User: The target is the putative 8-oxo-dGTP diphosphatase YtkD from Jeotgalicoccus.

Target sequence: MKTFTDFEGRRVTLENSYVENTKHVLIIPKFNGQFLLTKHKERGVEFPGGKVDEGESLVEGAQRELYEETGGLVGNLHFVGTYTVHDDEETFSKAAFCCNIERLDELKHYYETHGPMLVDDIDDIADDDKSLLLKDDCIVYLYNEVRENGCQ

Starting minibinder: MTLLESLARLLKRRYRRTSGGDPERAEDYRDQARTILEIKLRERTGEGSIPDDEFDRVFAAAAEAVAAE

The two are predicted to dock like this:
């Protein structure tokens, strides 16, 4: 288990197993050798993710969020870890996945985002364009693990 | 609860969030809704194809359920 501190000074733990009552997902997707991100209208450029719906599994929620935010269609997600943000008021967890996108559709609406963005490396993104989440030490750690070791 | 009933219930939530009750926005969502349901079906059953008439019934049921609220 690894420990980080987030942008607000909260303790973050990363573990290699699913955590009970996890309601959020994060996806680090690859397409044709590039990383697929989304341009959130308020937060900036970040990896796709969100809260699963009632009645959805974590995998189903990840597949849906990825498709809704980017048009990326995937059958196989690979679990890379659960990270937990420890907050005095509410502790919450996110299940993180990586994947290789099967198909990237152009959608009519991306709702909360301006749609997909493909990059060779997140360091190619201007810092002012990055969301705080994309600068988060735990998320950058997970990205580097996927970049260095592949998505398998 | 049948698989079709489960899919209709999940679609109802996404329908409400995406359309807000506007028929034109709802029709723009139809293709995404179909793809999302096929993703879920593939995950649950291994087969991701929904016949046209079955999808039409599921989408119409979601629209009717939202209208009844």
């Amino acid at each position: 288990m690894k420990t980080f501190t987030d942008f607000e000074g909260r303790r973050v733990t990363l573990e290699n197993s699913y955590v009970e009552n996890t309601k959020h997902v994060l996806i680090i997707p690859k397409f044709n050798g590039q990383f697929l991100l989304t341009k959130h209208k308020e937060r900036g450029v970040e990896f796709p993710g969100g809260k699963v719906d009632e009645g959805e599994s974590l995998v189903e929620g990840a597949q849906r969020e990825l498709y809704e935010e980017t048009g990326g269609l995937v059958g196989n997600l690979h679990f890379v870890g659960t990270y937990t943000v420890h907050d005095d008021e509410e502790t919450f967890s996110k299940a993180a996945f990586c994947c290789n996108i099967e198909r990237l559709d152009e959608l009519k609406h991306y709702y909360e985002t301006h749609g997909p963005m493909l990059v060779d490396d997140i360091d190619d993104i201007a810092d002012d364009d990055k969301s705080l989440l994309l600068k988060d030490d735990c998320i950058v750690y997970l990205y580097n693990e996927v970049r260095e070791n592949g998505c398998q | 609860m049948t698989l079709l009933e489960s899919l209709a219930r999940l679609l109802k939530r996404r329908y409400r969030r995406t359309s807000g009750g506007d028929p034109e926005r709802a029709e723009d969502y139809r293709d995404q809704a179909r793809t999302i349901l096929e993703i879920k079906l593939r995950e649950r059953t291994g087969e991701g194809s929904i016949p046209d008439d079955e999808f039409d019934r599921v989408f119409a049921a979601a629209a009717e359920a939202v209208a009844a609220e």

Model: All structures and binding effects here are model predictions, not experimental findings.

User: What does Q32T do in the binder's second helix?

Model: It is predicted to stabilize the complex, making this mutant the incumbent. Q32 packs against target Y67 and L107, while threonine keeps only Y67. A compact side chain may fit better here, though the contacts leave the gain unexplained.

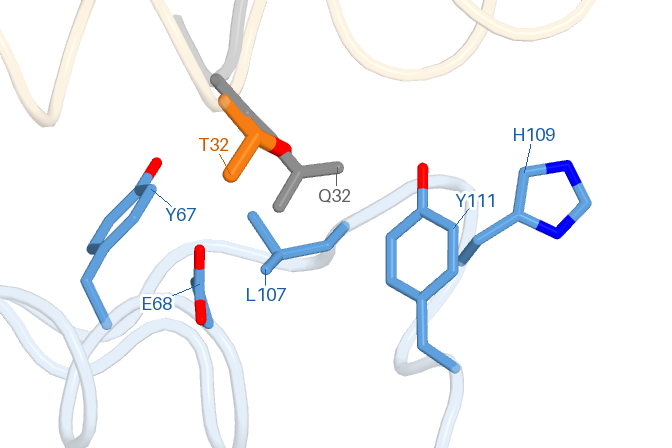
Q32T beside target Y67 and L107, with the old side chain gray, the new one orange and target residues blue. Each close-up shows one of several predicted models, with close polar atoms joined by dashes; the text goes by what most predictions agree on, which may be fewer bonds.

User: And I36E, one turn along?

Model: It is expected to hurt badly. I36 rests against target R64 and E68, whereas the mutant has no reliable docked structure. Glutamate probably sacrifices hydrophobic packing while bringing negative charge near E68.

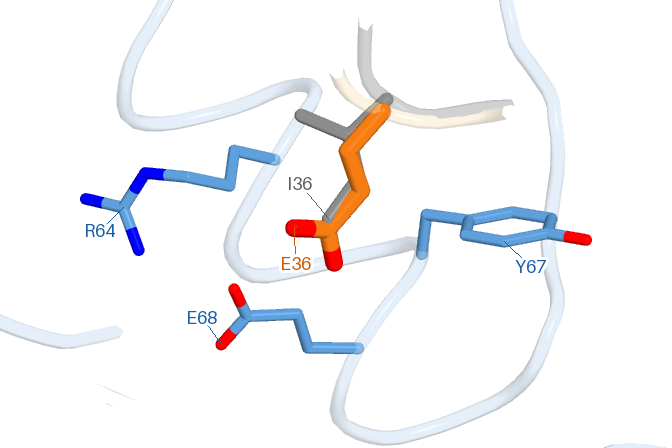
I36E with target R64, Y67 and E68.

User: What about L10G/R17E in helix 1?

Model: The score is essentially unchanged, so the incumbent stays. L10's faint contact with target R64 and R17's salt bridge to target E112 both disappear, suggesting that neither matters much in this design.

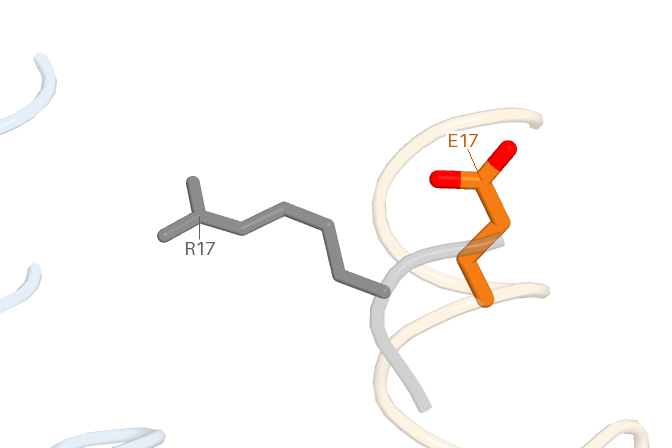
R17E, with the old binder overlaid on the new pose.

User: How does K40Y/R44Y fare in helix 2?

Model: It is inferior by the score. Both tyrosines form hydrogen bonds, but these replace salt bridges from K40 to target E56 and from R44 to target E60. This acidic patch seems to prefer positive partners.

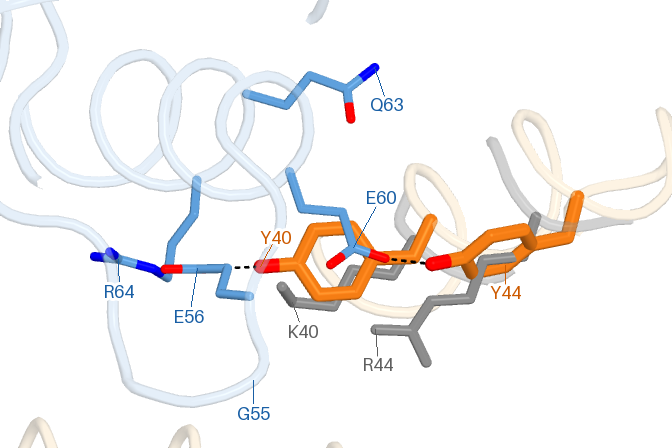
K40Y/R44Y near target E56 and E60.

User: And D28P/I36M, in the same helix?

Model: The pair is predicted to destabilize the complex greatly. P28 still touches target H109, and M36 still meets target R64 and E68, so these contacts do not explain it. Proline may strain the helix, or flexible methionine may fit less snugly.

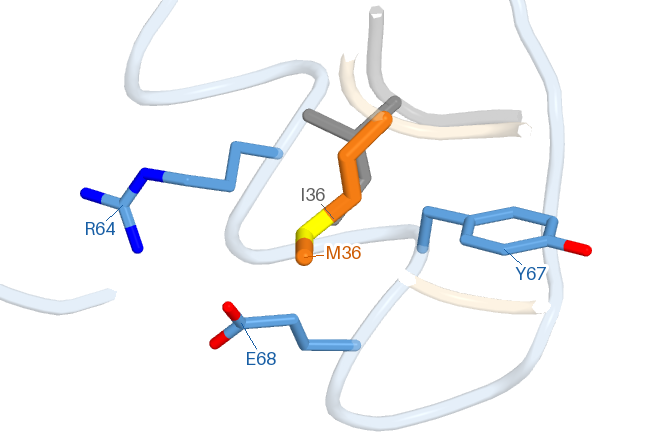
I36M with target R64, Y67 and E68.

User: What happens with L10A/R44F?

Model: This mutant is far inferior by the score. Neither new residue holds a contact, and R44's salt bridge to target E60 is gone. Since removing L10's side chain was tolerated earlier, R44F is the likelier cause.

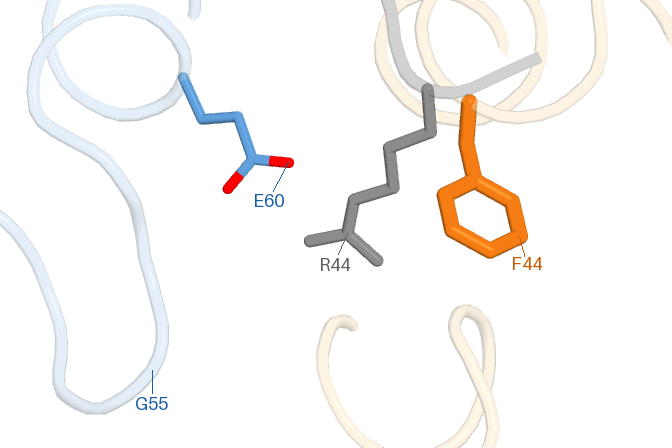
R44F near target G55 and E60.

User: How about R25L/E38R/G48S?

Model: Together they are expected to help, and this becomes the incumbent. In helix 2, leucine packs against target H109, where R25 had no lasting contact. Position 38 and loop position 48 stay clear of the target. The new packing is a plausible cause, but it is not isolated.

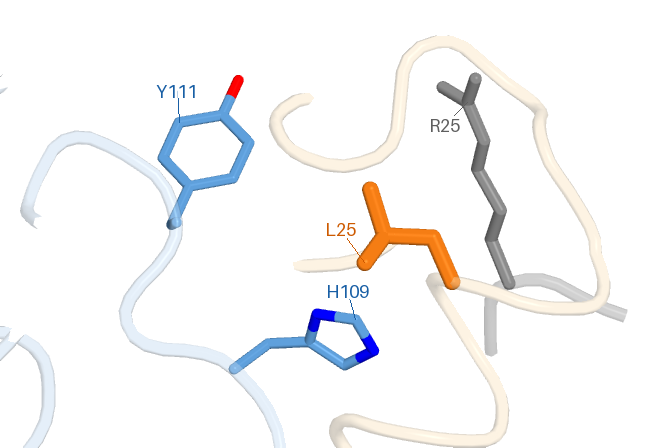
R25L beside target H109 and Y111.

User: What does T32V/R42Y do in helix 2?

Model: A large destabilization of the complex is predicted. Valine keeps target Y67 and adds L107, but tyrosine gives up R42's salt bridge to target E102 and gains nothing. That lost charge pair may outweigh the extra packing.

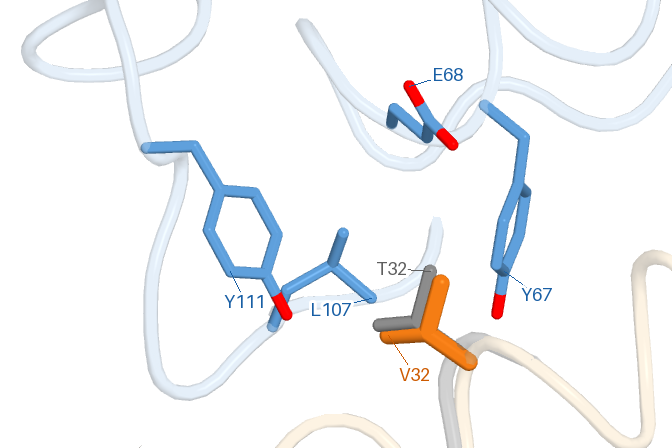
T32V near target Y67 and L107.

User: And Y15F/L25F/I39A?

Model: The combination is expected to hurt, and the binder shifts. In helix 1, F15 lacks the hydroxyl that bonded to target E68. F25 trades packing on target H109 for a brush with Y111. Alanine only grazes target Q63, where I39 packed against Q63 and L73. Any of these losses could contribute.

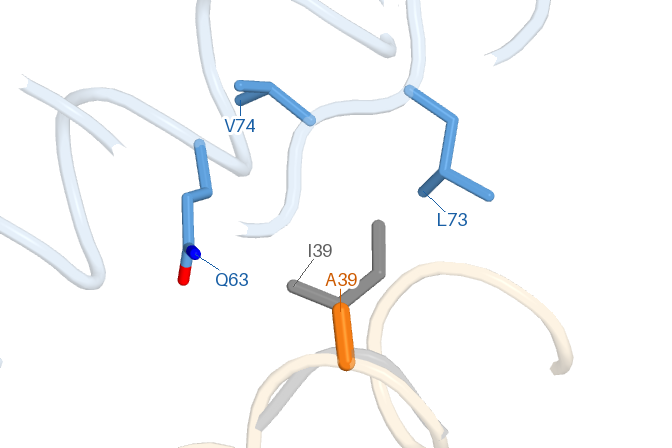
I39A with target Q63, L73 and V74.

User: What about Y15K alone?

Model: By the score, it is inferior. Lysine loses Y15's packing and hydrogen bond with target E68 and forms no lasting salt bridge. Binder Y29 takes over those contacts, however, so their loss may not be the whole explanation.

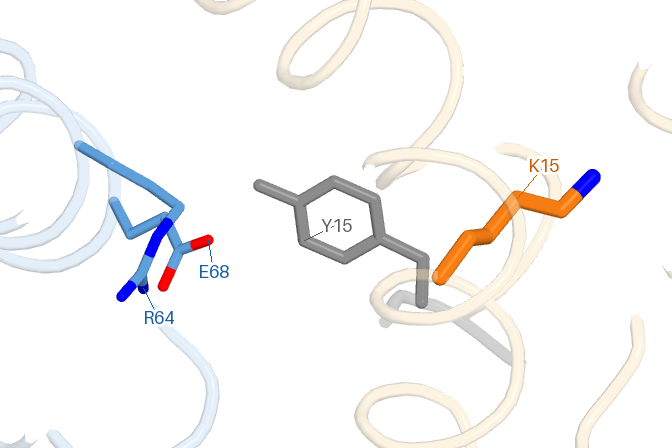
Y15K near target R64 and E68.

User: How does S19T/D31P compare?

Model: It is superior by the score and takes over as the incumbent. S19 in helix 1 only skimmed target Y111, and neither new residue holds a contact. Elsewhere, binder D28 gains packing on target K108 and binder Y29 a backbone hydrogen bond to target Y111, while Y15 releases target E68. Any benefit is probably indirect.

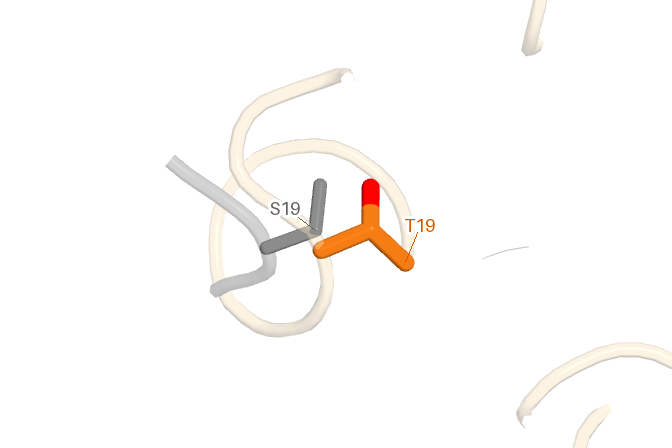
S19T, with no target residue close enough to draw.

User: What about R14T/L25Y/E43T?

Model: These mutations are predicted to destabilize the complex. In helix 1, R14 forms salt bridges with target D53 and E68, while threonine hardly reaches E68. Y25 keeps target H109 but loses Y111, and T43 keeps a hydrogen bond to target Q63 but leaves E60. The cost may be shared.

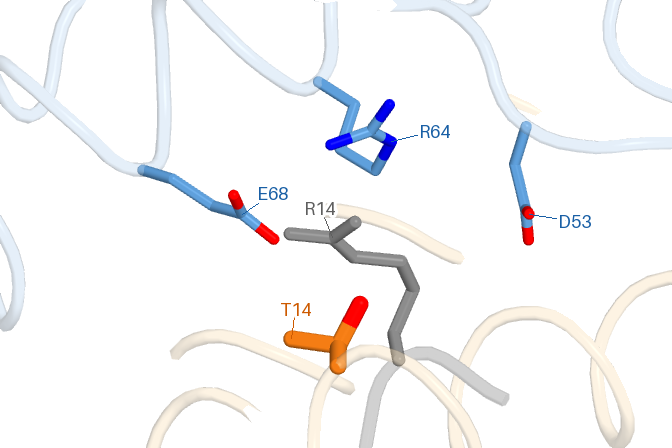
R14T with target D53, R64 and E68.

User: And I39V/R42P/R44K in helix 2?

Model: Expect this to hurt considerably. Valine makes only faint contacts where I39 packed on target Q63 and Y67. Proline removes the salt bridge to target E102 and may distort the helix. Lysine preserves the bonds to target G55 and E60, making it the least obvious cause.

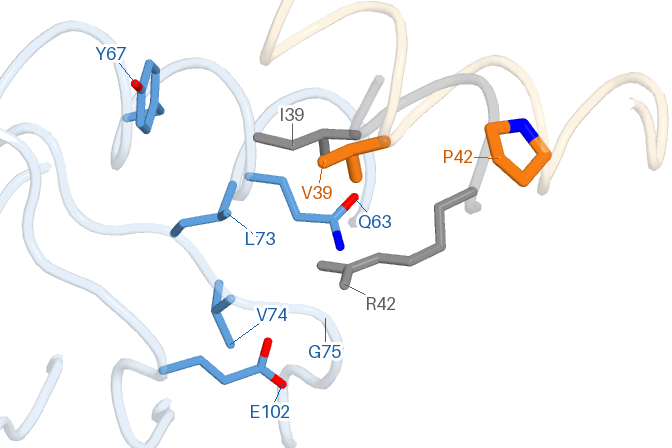
I39V/R42P near target Q63, Y67, L73 and E102.

User: What does R14W/I36Q/R42W give?

Model: A mutant far inferior by the score, docked in a different pose. W14 loses R14's contacts, and Q36 moves from target R64 and E68 to E56 and E60. W42 packs on target L73, V74 and E102, which apparently cannot offset the lost salt bridges and I36 packing.

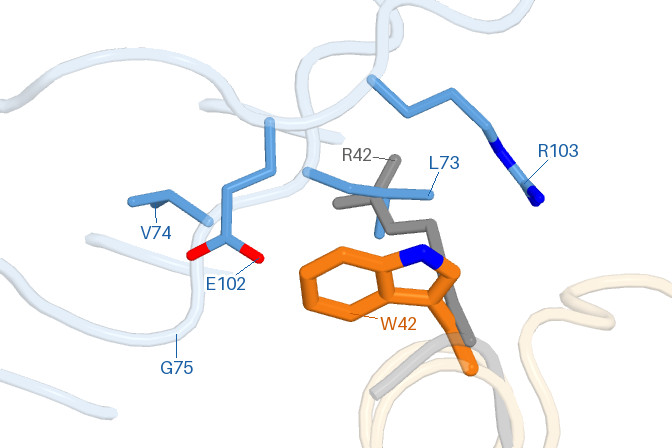
R42W near target L73, V74 and E102, with the old binder overlaid on the new pose.

User: How about R14H/T35M/R44Y?

Model: The complex is predicted to be strongly destabilized, with no dependable pose. The mutations alter R14's partnership with target D53 and E68, T35's packing on target Y67, and R44's bonds to target G55 and E60. Losing the charge at 44 fits earlier setbacks, but no mutation is isolated.

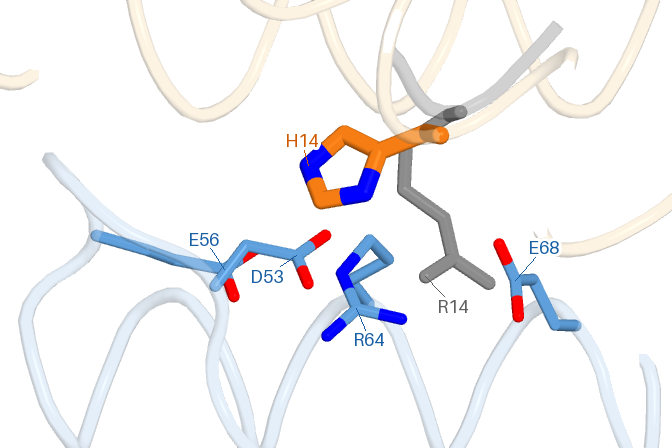
R14H with target D53, E56, R64 and E68.

User: And Y29E/K40M/R44H in helix 2?

Model: This is expected to hurt severely, and its docking is uncertain. Y29's ring packed on target Y111, while K40 and R44 paired with target E56 and E60. Removing two positive charges and adding a negative one probably suits this acidic surface poorly.

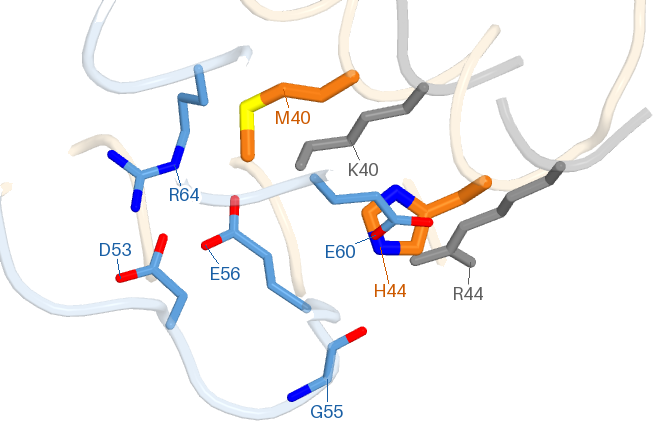
K40M/R44H near target E56 and E60, with the mutant overlaid on the earlier pose.

User: What happens with R14H/I39L?

Model: The pair is predicted to stabilize the complex and becomes the incumbent. Histidine replaces R14's salt bridges with hydrogen bonds to target D53 and E56, and still packs on target R64, probably with less charge repulsion. L39 packs on target L73 instead of Q63 and Y67. Either could help, and the earlier loss with R14H evidently depended on its companions.

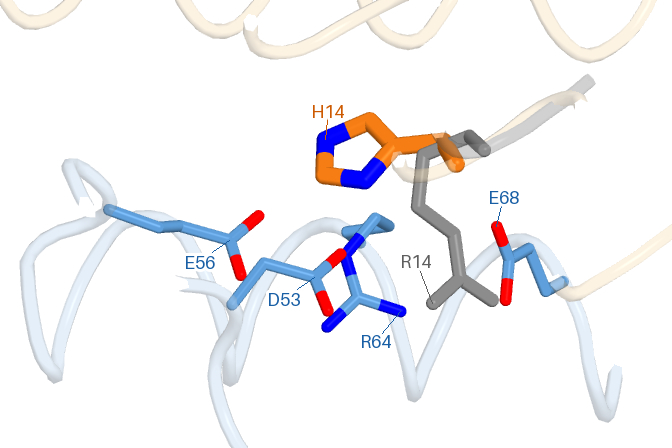
R14H among target D53, E56, R64 and E68.

User: And H14F/R17E/E43F?

Model: It is much inferior by the score. F14 loses histidine's hydrogen bonds and meets target Y111 instead. R17, now paired with target D53 and E68, becomes a glutamate near the like charge of target E112, so this previously tolerated reversal may now be costly. F43 adds target V59 to the existing E60 contact without rescuing the mutant.

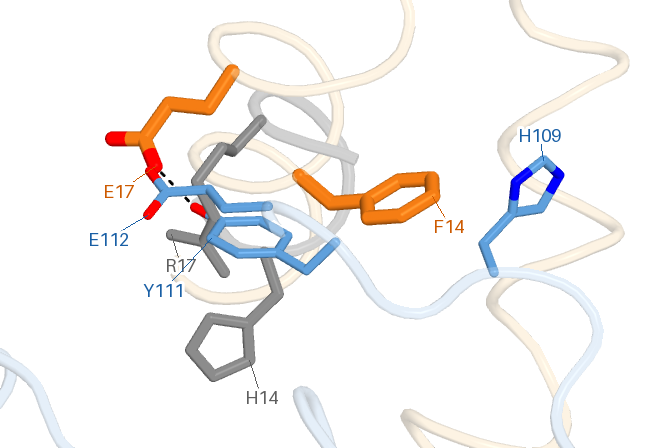
H14F/R17E near target Y111 and E112, with the old binder overlaid on the new pose.

User: Which design comes out best, and what does this target want?

Model: The best carries R14H/S19T/R25L/D31P/Q32T/E38R/I39L/G48S. It is far superior to the start by the score, with a confidently predicted interface.

Final sequence: MTLLESLARLLKRHYRRTTGGDPELAEDYRPTARTILRLKLRERTGESSIPDDEFDRVFAAAAEAVAAE

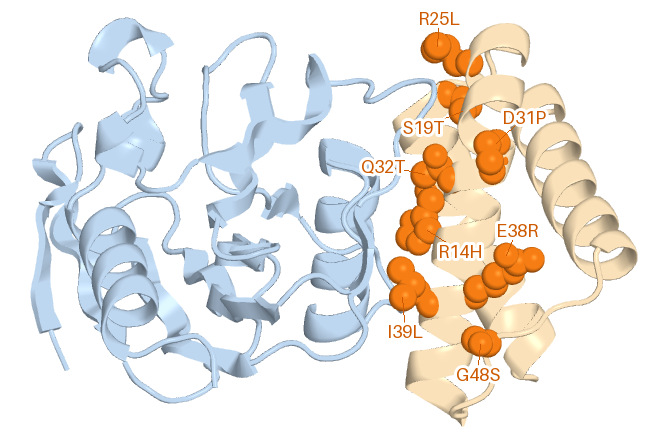
The final complex, with the target pale blue, the binder pale orange and the mutated side chains as orange spheres.

The predictions favor a packed center on helix 2: isoleucine at 36 against target R64 and E68, threonine at 32 on target Y67, and leucine at 39 on target L73. Binder L25 and Y29 extend the packing to target H109 and Y111.

Around this, they favor positive side chains facing acidic ones: binder K40, R42 and R44 opposite target E56, E102 and E60, respectively. In helix 1, they favor hydrogen-bonding histidine at 14, beside target D53 and E56, with binder R17 reaching target D53 and E68.

They disfavor glutamate at 36 and lysine at 15. With less certainty, since these mutations came in groups, they also argue against shrinking 39, putting phenylalanine or tryptophan at 14, and trading the charges at 40, 42 and 44 for neutral side chains.